Biochemist: A phenylalanine on a loop of our target, an Algoriphagus lipoprotein, sits between the second and third helices of a 75-residue minibinder.

The target sequence is: MNKFCCFLLTSLFALSSCTEAINPDKSDWEEWALTESFCNFCLNPGDVKTYDQTDTTYVYRFKKDSSFVKNIGDYVLSGKFQVEENNDNLFLLLNYDEESVLLSRDNPSNRQLIHTCFSGQEYFSWDSDGRLLGSWGACDGPTLIFEKTSDTQSIFF

The starting binder is: NALKDFMDELSGIDDPYARAFLFELRQLVKKWEKNADDPKKQQQIFNEIYSAKASMGDKEMRKIVERLLEILEEQ

Structure prediction before any mutation:
């Protein structure tokens, strides 16, 4: 598949187009963007910050092969995800690859890139409106709320 | 056993803001149980849970973590 797309002799224009063209399962690519944060336990408890529609600076992209990519600011992280059902609730677990964990610990911005109460993984549940809620709000960060921005069929259900 | 009963009790909590965190705790408990024959790994998992307690602002979630740590120590 890469061979057919990458044989385009106009390499300056083909790189980004080639990437999109050689992803035959783009219909299975599910995108979620940060739309809200809620902080009960931060310096300003009870504050809700709403991001304009879809915030492309904090986005997850999930594929049917259980891989994911995370874009946060100028950083790209990746790993594998799992879905687990418990007592009629679905849960999403993100396992970051080693390179991403290292980047989260030591990056030029000195920013936390993996938002969780424990190390190396992120955990989500779906609320009644179908939004993803993270676990970080139970400890020292805001609850981060994500909404689906792709129109593809769900890969989780 | 006390650990299983406690984790089952947590599954009954219906709070959307706590739900993902309680799932995170359950995953750590599963990992702890999976390492029953490796005291160093069990201690590492215990220490991870203990460290999260220190940074928790939510009183109810903190109490849950405190109770879990007591139960794990008794195992």
């Amino acid at each position: 598949m890469n061979k057919f797309c990458c044989f385009l002799l106009t390499s300056l224009f083909a790189l980004s187009s080639c990437t999109e063209a050689i992803n035959p399962d783009k219909s299975d690519w599910e995108e979620w963007a940060l739309t809200e944060s809620f902080c009960n336990f931060c310096l300003n408890p009870g504050d809700v910050k709403t991001y304009d529609q879809t915030d492309t600076t904090y986005v997850y992209r999930f594929k049917k092969d259980s891989s994911f990519v995370k874009n946060i600011g100028d950083y790209v992280l990746s790993g594998k995800f799992q879905v687990e059902e418990n007592n009629d609730n679905l849960f999403l677990l993100l396992n970051y690859d080693e390179e991403s964990v290292l980047l989260s610990r030591d990056n030029p911005s000195n920013r936390q890139l993996i938002h969780t109460c424990f190390s190396g993984q992120e955990y989500f549940s779906w609320d009644s409106d179908g939004r993803l809620l993270g676990s970080w709000g139970a400890c020292d960060g805001p609850t981060l709320i994500f909404e689906k921005t792709s129109d593809t069929q769900s890969i989780f259900f | 056993n006390a650990l299983k009963d406690f984790m089952d009790e947590l599954s009954g909590i219906d709070d959307p803001y706590a739900r993902a965190f309680l799932f995170e705790l359950r995953q750590l408990v599963k990992k702890w149980e999976k390492n029953a024959d490796d005291p160093k790994k069990q201690q590492q998992i215990f220490n991870e849970i203990y460290s999260a307690k220190a940074s928790m602002g939510d009183k109810e979630m903190r109490k849950i973590v405190e109770r879990l740590l007591e139960i794990l120590e008794e195992q």

What surrounds that ring?

Structural biologist: That is target F118, flanked by binder F21, E24, L25 and L28 from helix 2, and E48 and A52 from helix 3. All structures and outcomes here are computed rather than measured, so real binding may differ.

Biochemist: The starting design is our incumbent, the best so far. Tell me whether E24Q/E48K affects binding.

Structural biologist: It seems to: predicted binding weakens greatly. Binder E24 hydrogen-bonds to target T116, S135 and the F118 backbone, and binder E48 to target S119. The mutant has no reliable placement. Replacing carboxylates with an amide and an amine may disrupt this network.

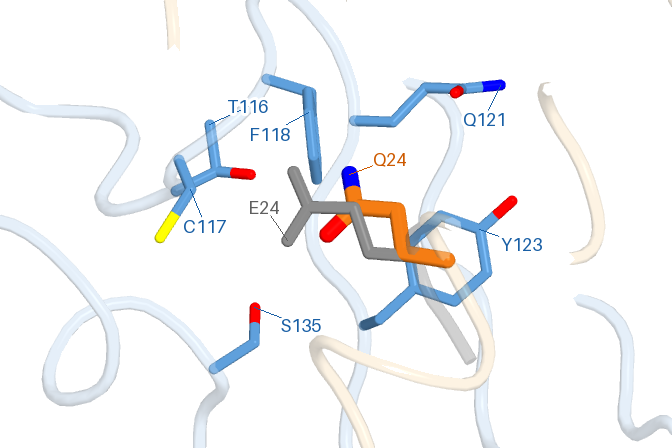
E24Q beside target T116, F118 and S135, with the old side chain gray, the new orange and target residues blue. Throughout, dashed lines are the polar contacts of just the one model drawn; only those that persist from model to model count as bonds in the text.

Biochemist: Would R19A/F21Y be worth keeping?

Structural biologist: No, expected binding declines sharply, leaving the docking uncertain. Alanine removes binder R19's reach from helix 2 to target N89, F91, S125 and the W126 backbone. Tyrosine adds a hydroxyl where binder F21 meets target C117, F118 and A138. Either could be responsible.

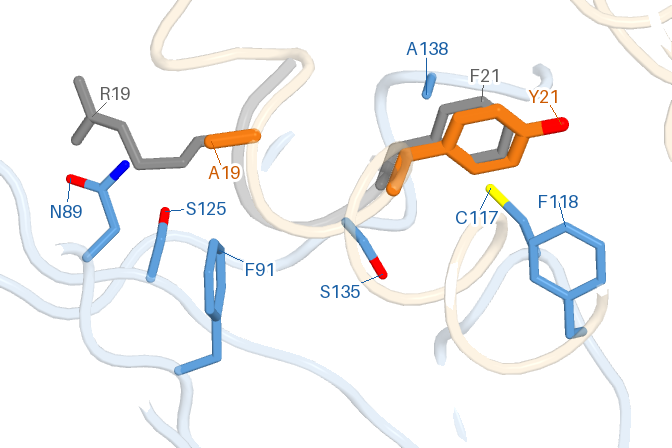
R19A/F21Y near target N89, F91, C117 and F118.

Biochemist: Does A20F/F23I compromise recognition of the target?

Structural biologist: Yes, severely, in the prediction, and no convincing complex emerges. On helix 2, A20 lies against target F124 and S135, where a ring may not fit. Binder F23 covers target F91, L93 and Y123, a hydrophobic patch that isoleucine may fill poorly.

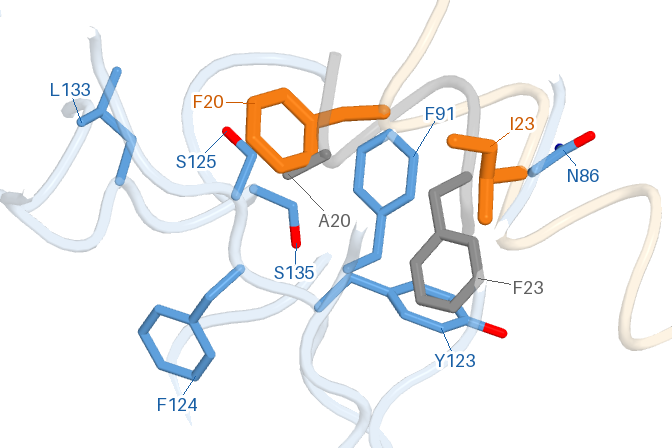
A20F/F23I beside target F91, Y123, F124 and S135.

Biochemist: What is your best estimate: does L28R/A52M strengthen, weaken or preserve binding?

Structural biologist: Weakens it greatly, by this estimate. Both original side chains rest against target F118. The mutant's position is unresolved, but a charge and extra bulk plausibly spoil the ring's nonpolar surroundings.

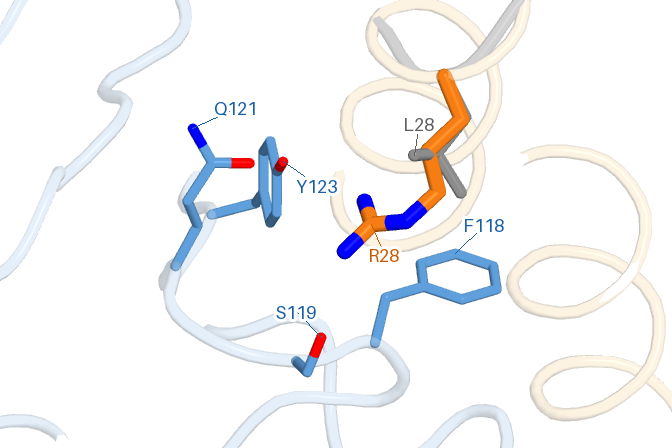
L28R, laid onto the incumbent's pose, near target F118, S119 and Q121.

Biochemist: How does F21Y/E24D look for binding?

Structural biologist: Poor; modelled binding deteriorates badly, with no dependable arrangement. Aspartate keeps binder E24's charge but may be too short to reach target T116 and S135. The added hydroxyl near target C117 is also a suspect.

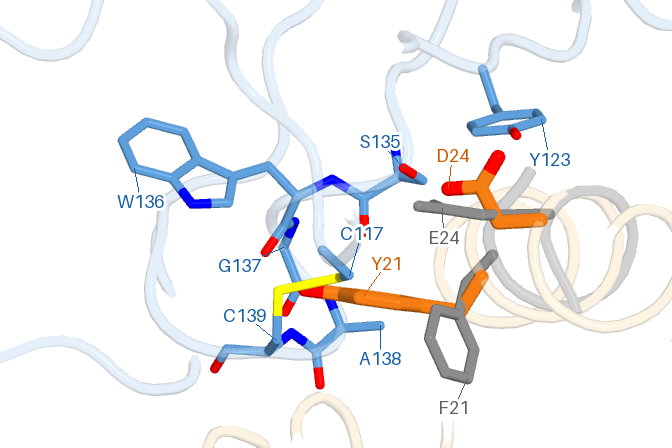
F21Y/E24D, laid onto the incumbent's pose, near target C117, S135 and A138.

Biochemist: Should F21S/Q27N bind worse than the incumbent?

Structural biologist: Yes, it is predicted to. Serine trades ring packing against target C117, F118 and A138 for a hydrogen bond to the S135 backbone. On helix 2, N27 bonds to target Y123 instead of E84, and binder K30 loses its salt bridge to E84. The new bonds apparently cannot compensate.

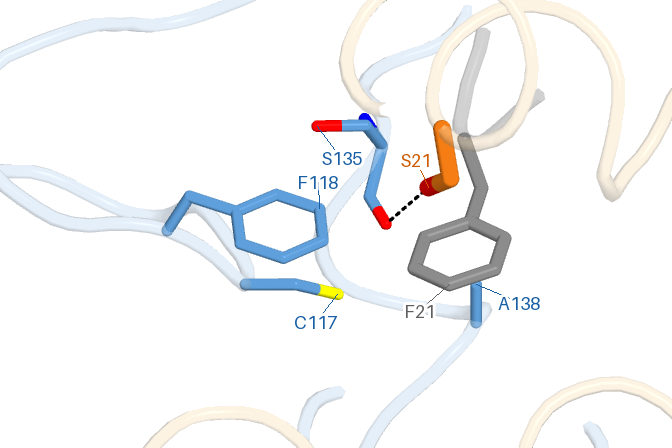
F21S beside target C117, F118, S135 and A138.

Biochemist: Tell me whether K31R/E48D affects binding.

Structural biologist: It seems to: computed binding improves, making this the incumbent. Binder R31, on helix 2, grazes target Q121 and Y123, where lysine had no lasting contact. Binder D48 gives up hydrogen bonding to target S119, while binder A20 gains target G134. These contacts don't readily explain the improvement.

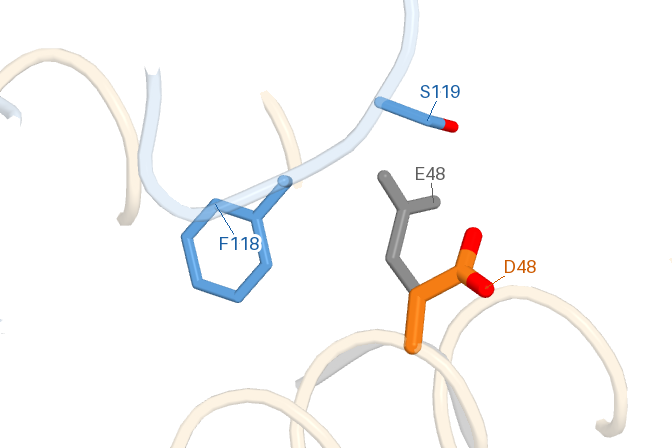
E48D beside target F118 and S119.

Biochemist: If R19E/M56I were added, would it be worth keeping?

Structural biologist: No, predicted binding falls steeply, and the binder cannot be placed reliably. Glutamate reverses binder R19's charge and cannot donate its hydrogen bond to the target W126 backbone. Branched isoleucine may also fit poorly where binder loop residue M56 meets target C139.

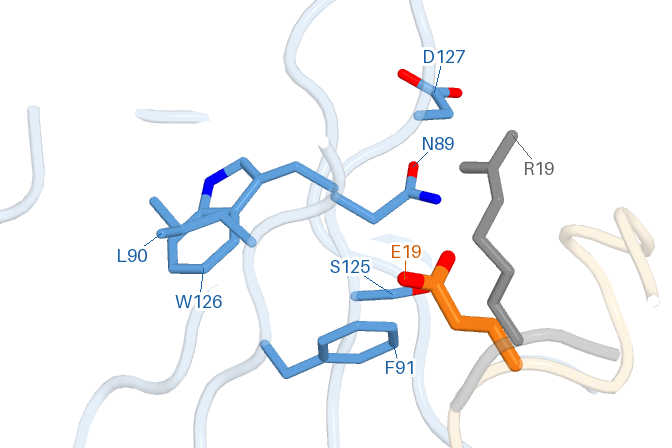
R19E, laid onto the incumbent's pose, near target F91, W126 and D127.

Biochemist: Does S55P/D58P compromise recognition?

Structural biologist: Yes, modelled recognition suffers badly, with no settled docking. Binder S55, on helix 3, skims target C139 and D140, and binder D58, in the following loop, meets target F41. Prolines lack the backbone NH and may distort this stretch.

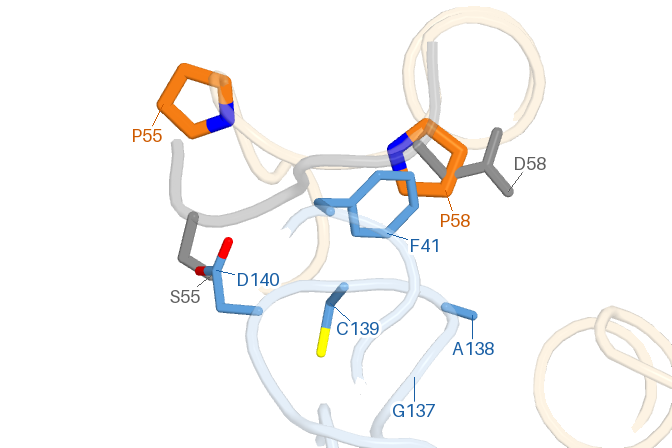
S55P/D58P near target F41, C139 and D140.

Biochemist: Would you estimate that Q27H/S55R strengthens, weakens or preserves binding?

Structural biologist: Strengthens, by this prediction, so both mutations join the incumbent. Binder H27 retains the hydrogen bond to target E84 and lies against E84 and Y123. Binder R55 forms a salt bridge with target D140 and a hydrogen bond to the C117 backbone. Arginine's reach and charge seem well suited, though histidine may contribute too.

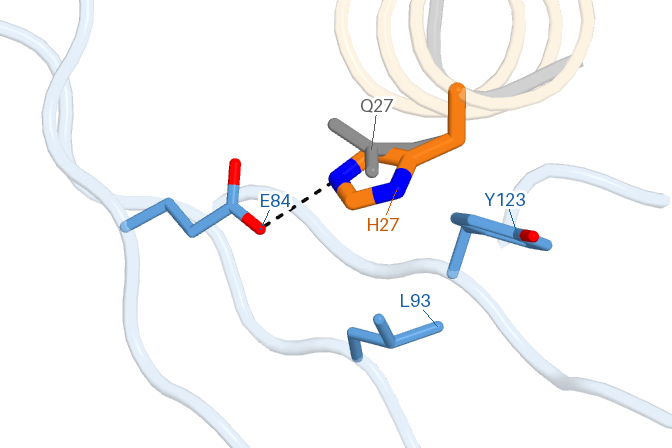
Q27H beside target E84, L93 and Y123.

Biochemist: How does E24M/I49V look?

Structural biologist: Poor; expected binding deteriorates. Methionine keeps the packing against target C117, F118 and Y123 but loses glutamate's hydrogen bonds. On helix 3, the shorter V49 no longer reaches target F118, and binder F21 and L25 lose that ring too. Polar and nonpolar losses may both matter.

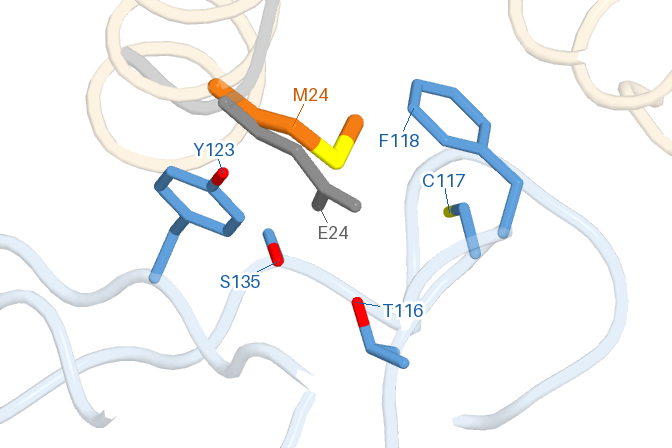
E24M among target T116, C117, F118, Y123 and S135.

Biochemist: Should A20L/F23N bind worse than the incumbent?

Structural biologist: Yes, far worse in the prediction, which offers no trustworthy complex. Leucine may crowd target F124 and S135, while small, polar asparagine is an unlikely substitute for a ring against target F91, L92, L93 and Y123.

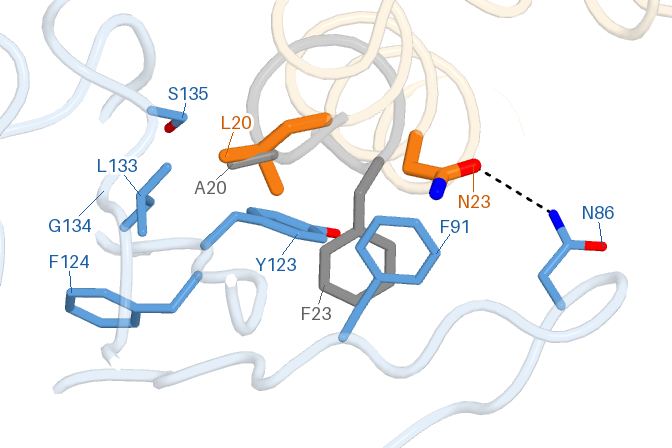
A20L/F23N near target F91, Y123, F124 and S135.

Biochemist: Tell me whether A20I/D58N affects binding.

Structural biologist: It seems to: computed binding weakens greatly. Binder I20 additionally touches target F91, Y123 and S125, and binder N58 rests on target F41. Yet binder R19 loses its bond to target W126, and binder F23 loses target L92. I infer that the larger side chain displaces its neighbours, so added contact need not mean better fit.

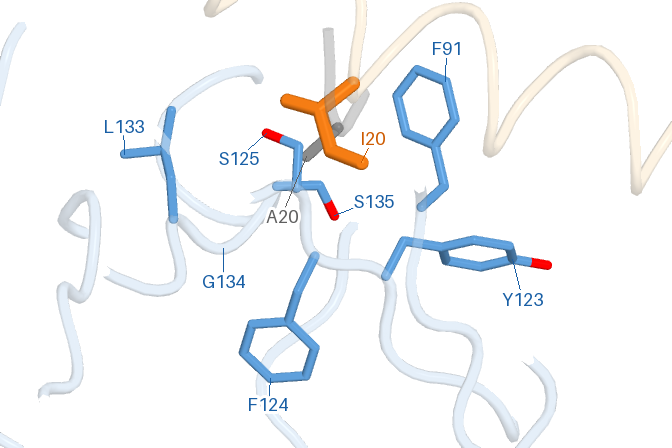
A20I among target F91, Y123, F124, S125 and S135.

Biochemist: Would E24Q/G57S be worth adopting?

Structural biologist: No, predicted binding declines sharply. Binder Q24 still hydrogen-bonds to target T116, but no longer to S135 or the C117 and F118 backbone. Binder loop residue S57 meets target F41 and bonds to the C139 backbone, while binder F23 loses target L92 and L93. An amide probably cannot replace the carboxylate, but the methionine mutant suffers less, so G57S may share the blame.

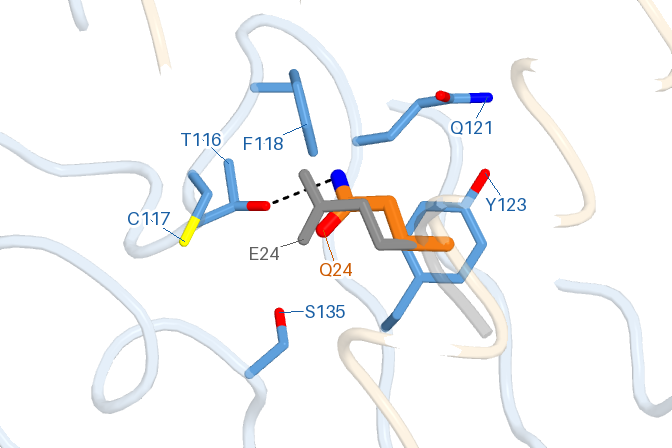
E24Q beside target T116, C117, F118 and S135.

Biochemist: Does L28V/Q43R compromise recognition?

Structural biologist: No, modelled recognition improves, and this mutant becomes the incumbent. Binder V28 keeps leucine's contact with target F118, while position 43 on helix 3 has no persistent target contact before or after. The contacts leave the gain unexplained.

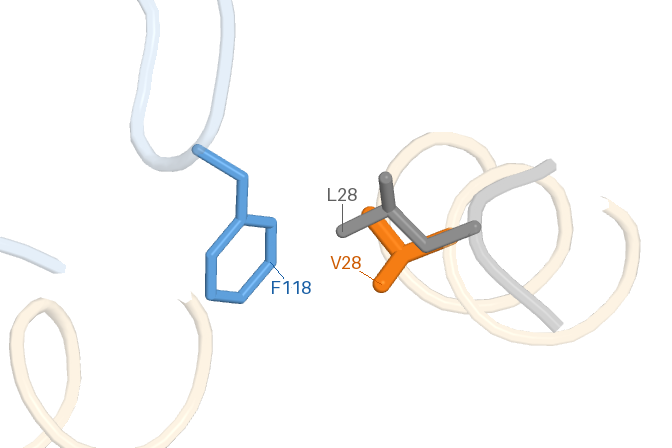
L28V beside target F118.

Biochemist: What is your estimate for R19S/E24F: stronger, weaker or unchanged binding?

Structural biologist: Much weaker, as computed, with no credible placement. Serine is probably too short to reach the target W126 backbone, and phenylalanine's ring cannot supply the hydrogen bonds to target T116 and S135.

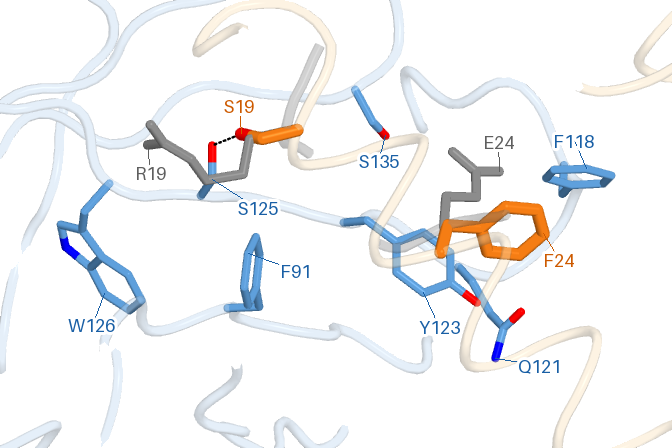
R19S/E24F near target F91, F118, W126 and S135.

Biochemist: How does E24K/G57Y look for binding?

Structural biologist: Very poor; predicted binding drops steeply and the docking is uncertain. Lysine puts a donor where the target C117 and F118 backbone appears to want an acceptor. Tyrosine may also crowd target F41, A138 and C139, which glycine only brushes.

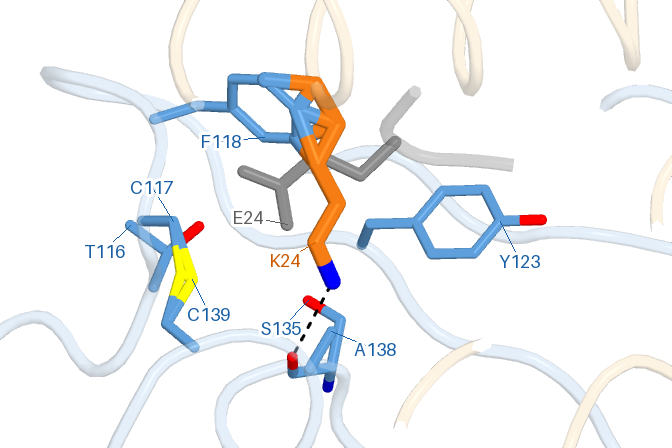
E24K near target T116, C117, F118 and S135.

Biochemist: Which design is best overall?

Structural biologist: The one carrying Q27H/L28V/K31R/Q43R/E48D/S55R, predicted to bind far better than the start.

Its sequence is: NALKDFMDELSGIDDPYARAFLFELRHVVKRWEKNADDPKKQRQIFNDIYSAKARMGDKEMRKIVERLLEILEEQ

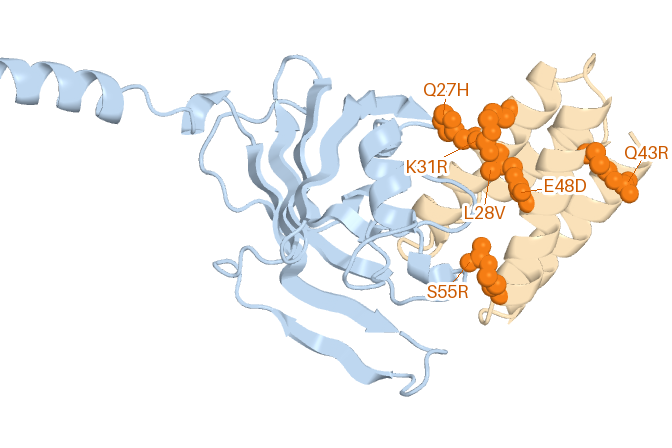
The final complex, with the target pale blue, the binder pale orange and side chains that differ from the start as orange spheres.

Biochemist: What does this target want from a binder?

Structural biologist: The predictions favor nonpolar side chains around target F118, supplied by binder F21, L25, V28, I49 and A52. Helix 2 carries most of the interface: arginine at 19 for the target W126 backbone, small alanine at 20, an aromatic ring at 23 against target F91 and Y123, and glutamate at 24 for target T116, S135 and the nearby backbone. They also favor partners for the target's acids, with binder H27 and K30 at target E84, and binder R55 at target D140.

They disfavor bulk at binder position 20, polar replacements at 21, losing R19, F23 or E24, and prolines at 55 and 58. Because the mutations come in pairs, each single-position preference remains an inference.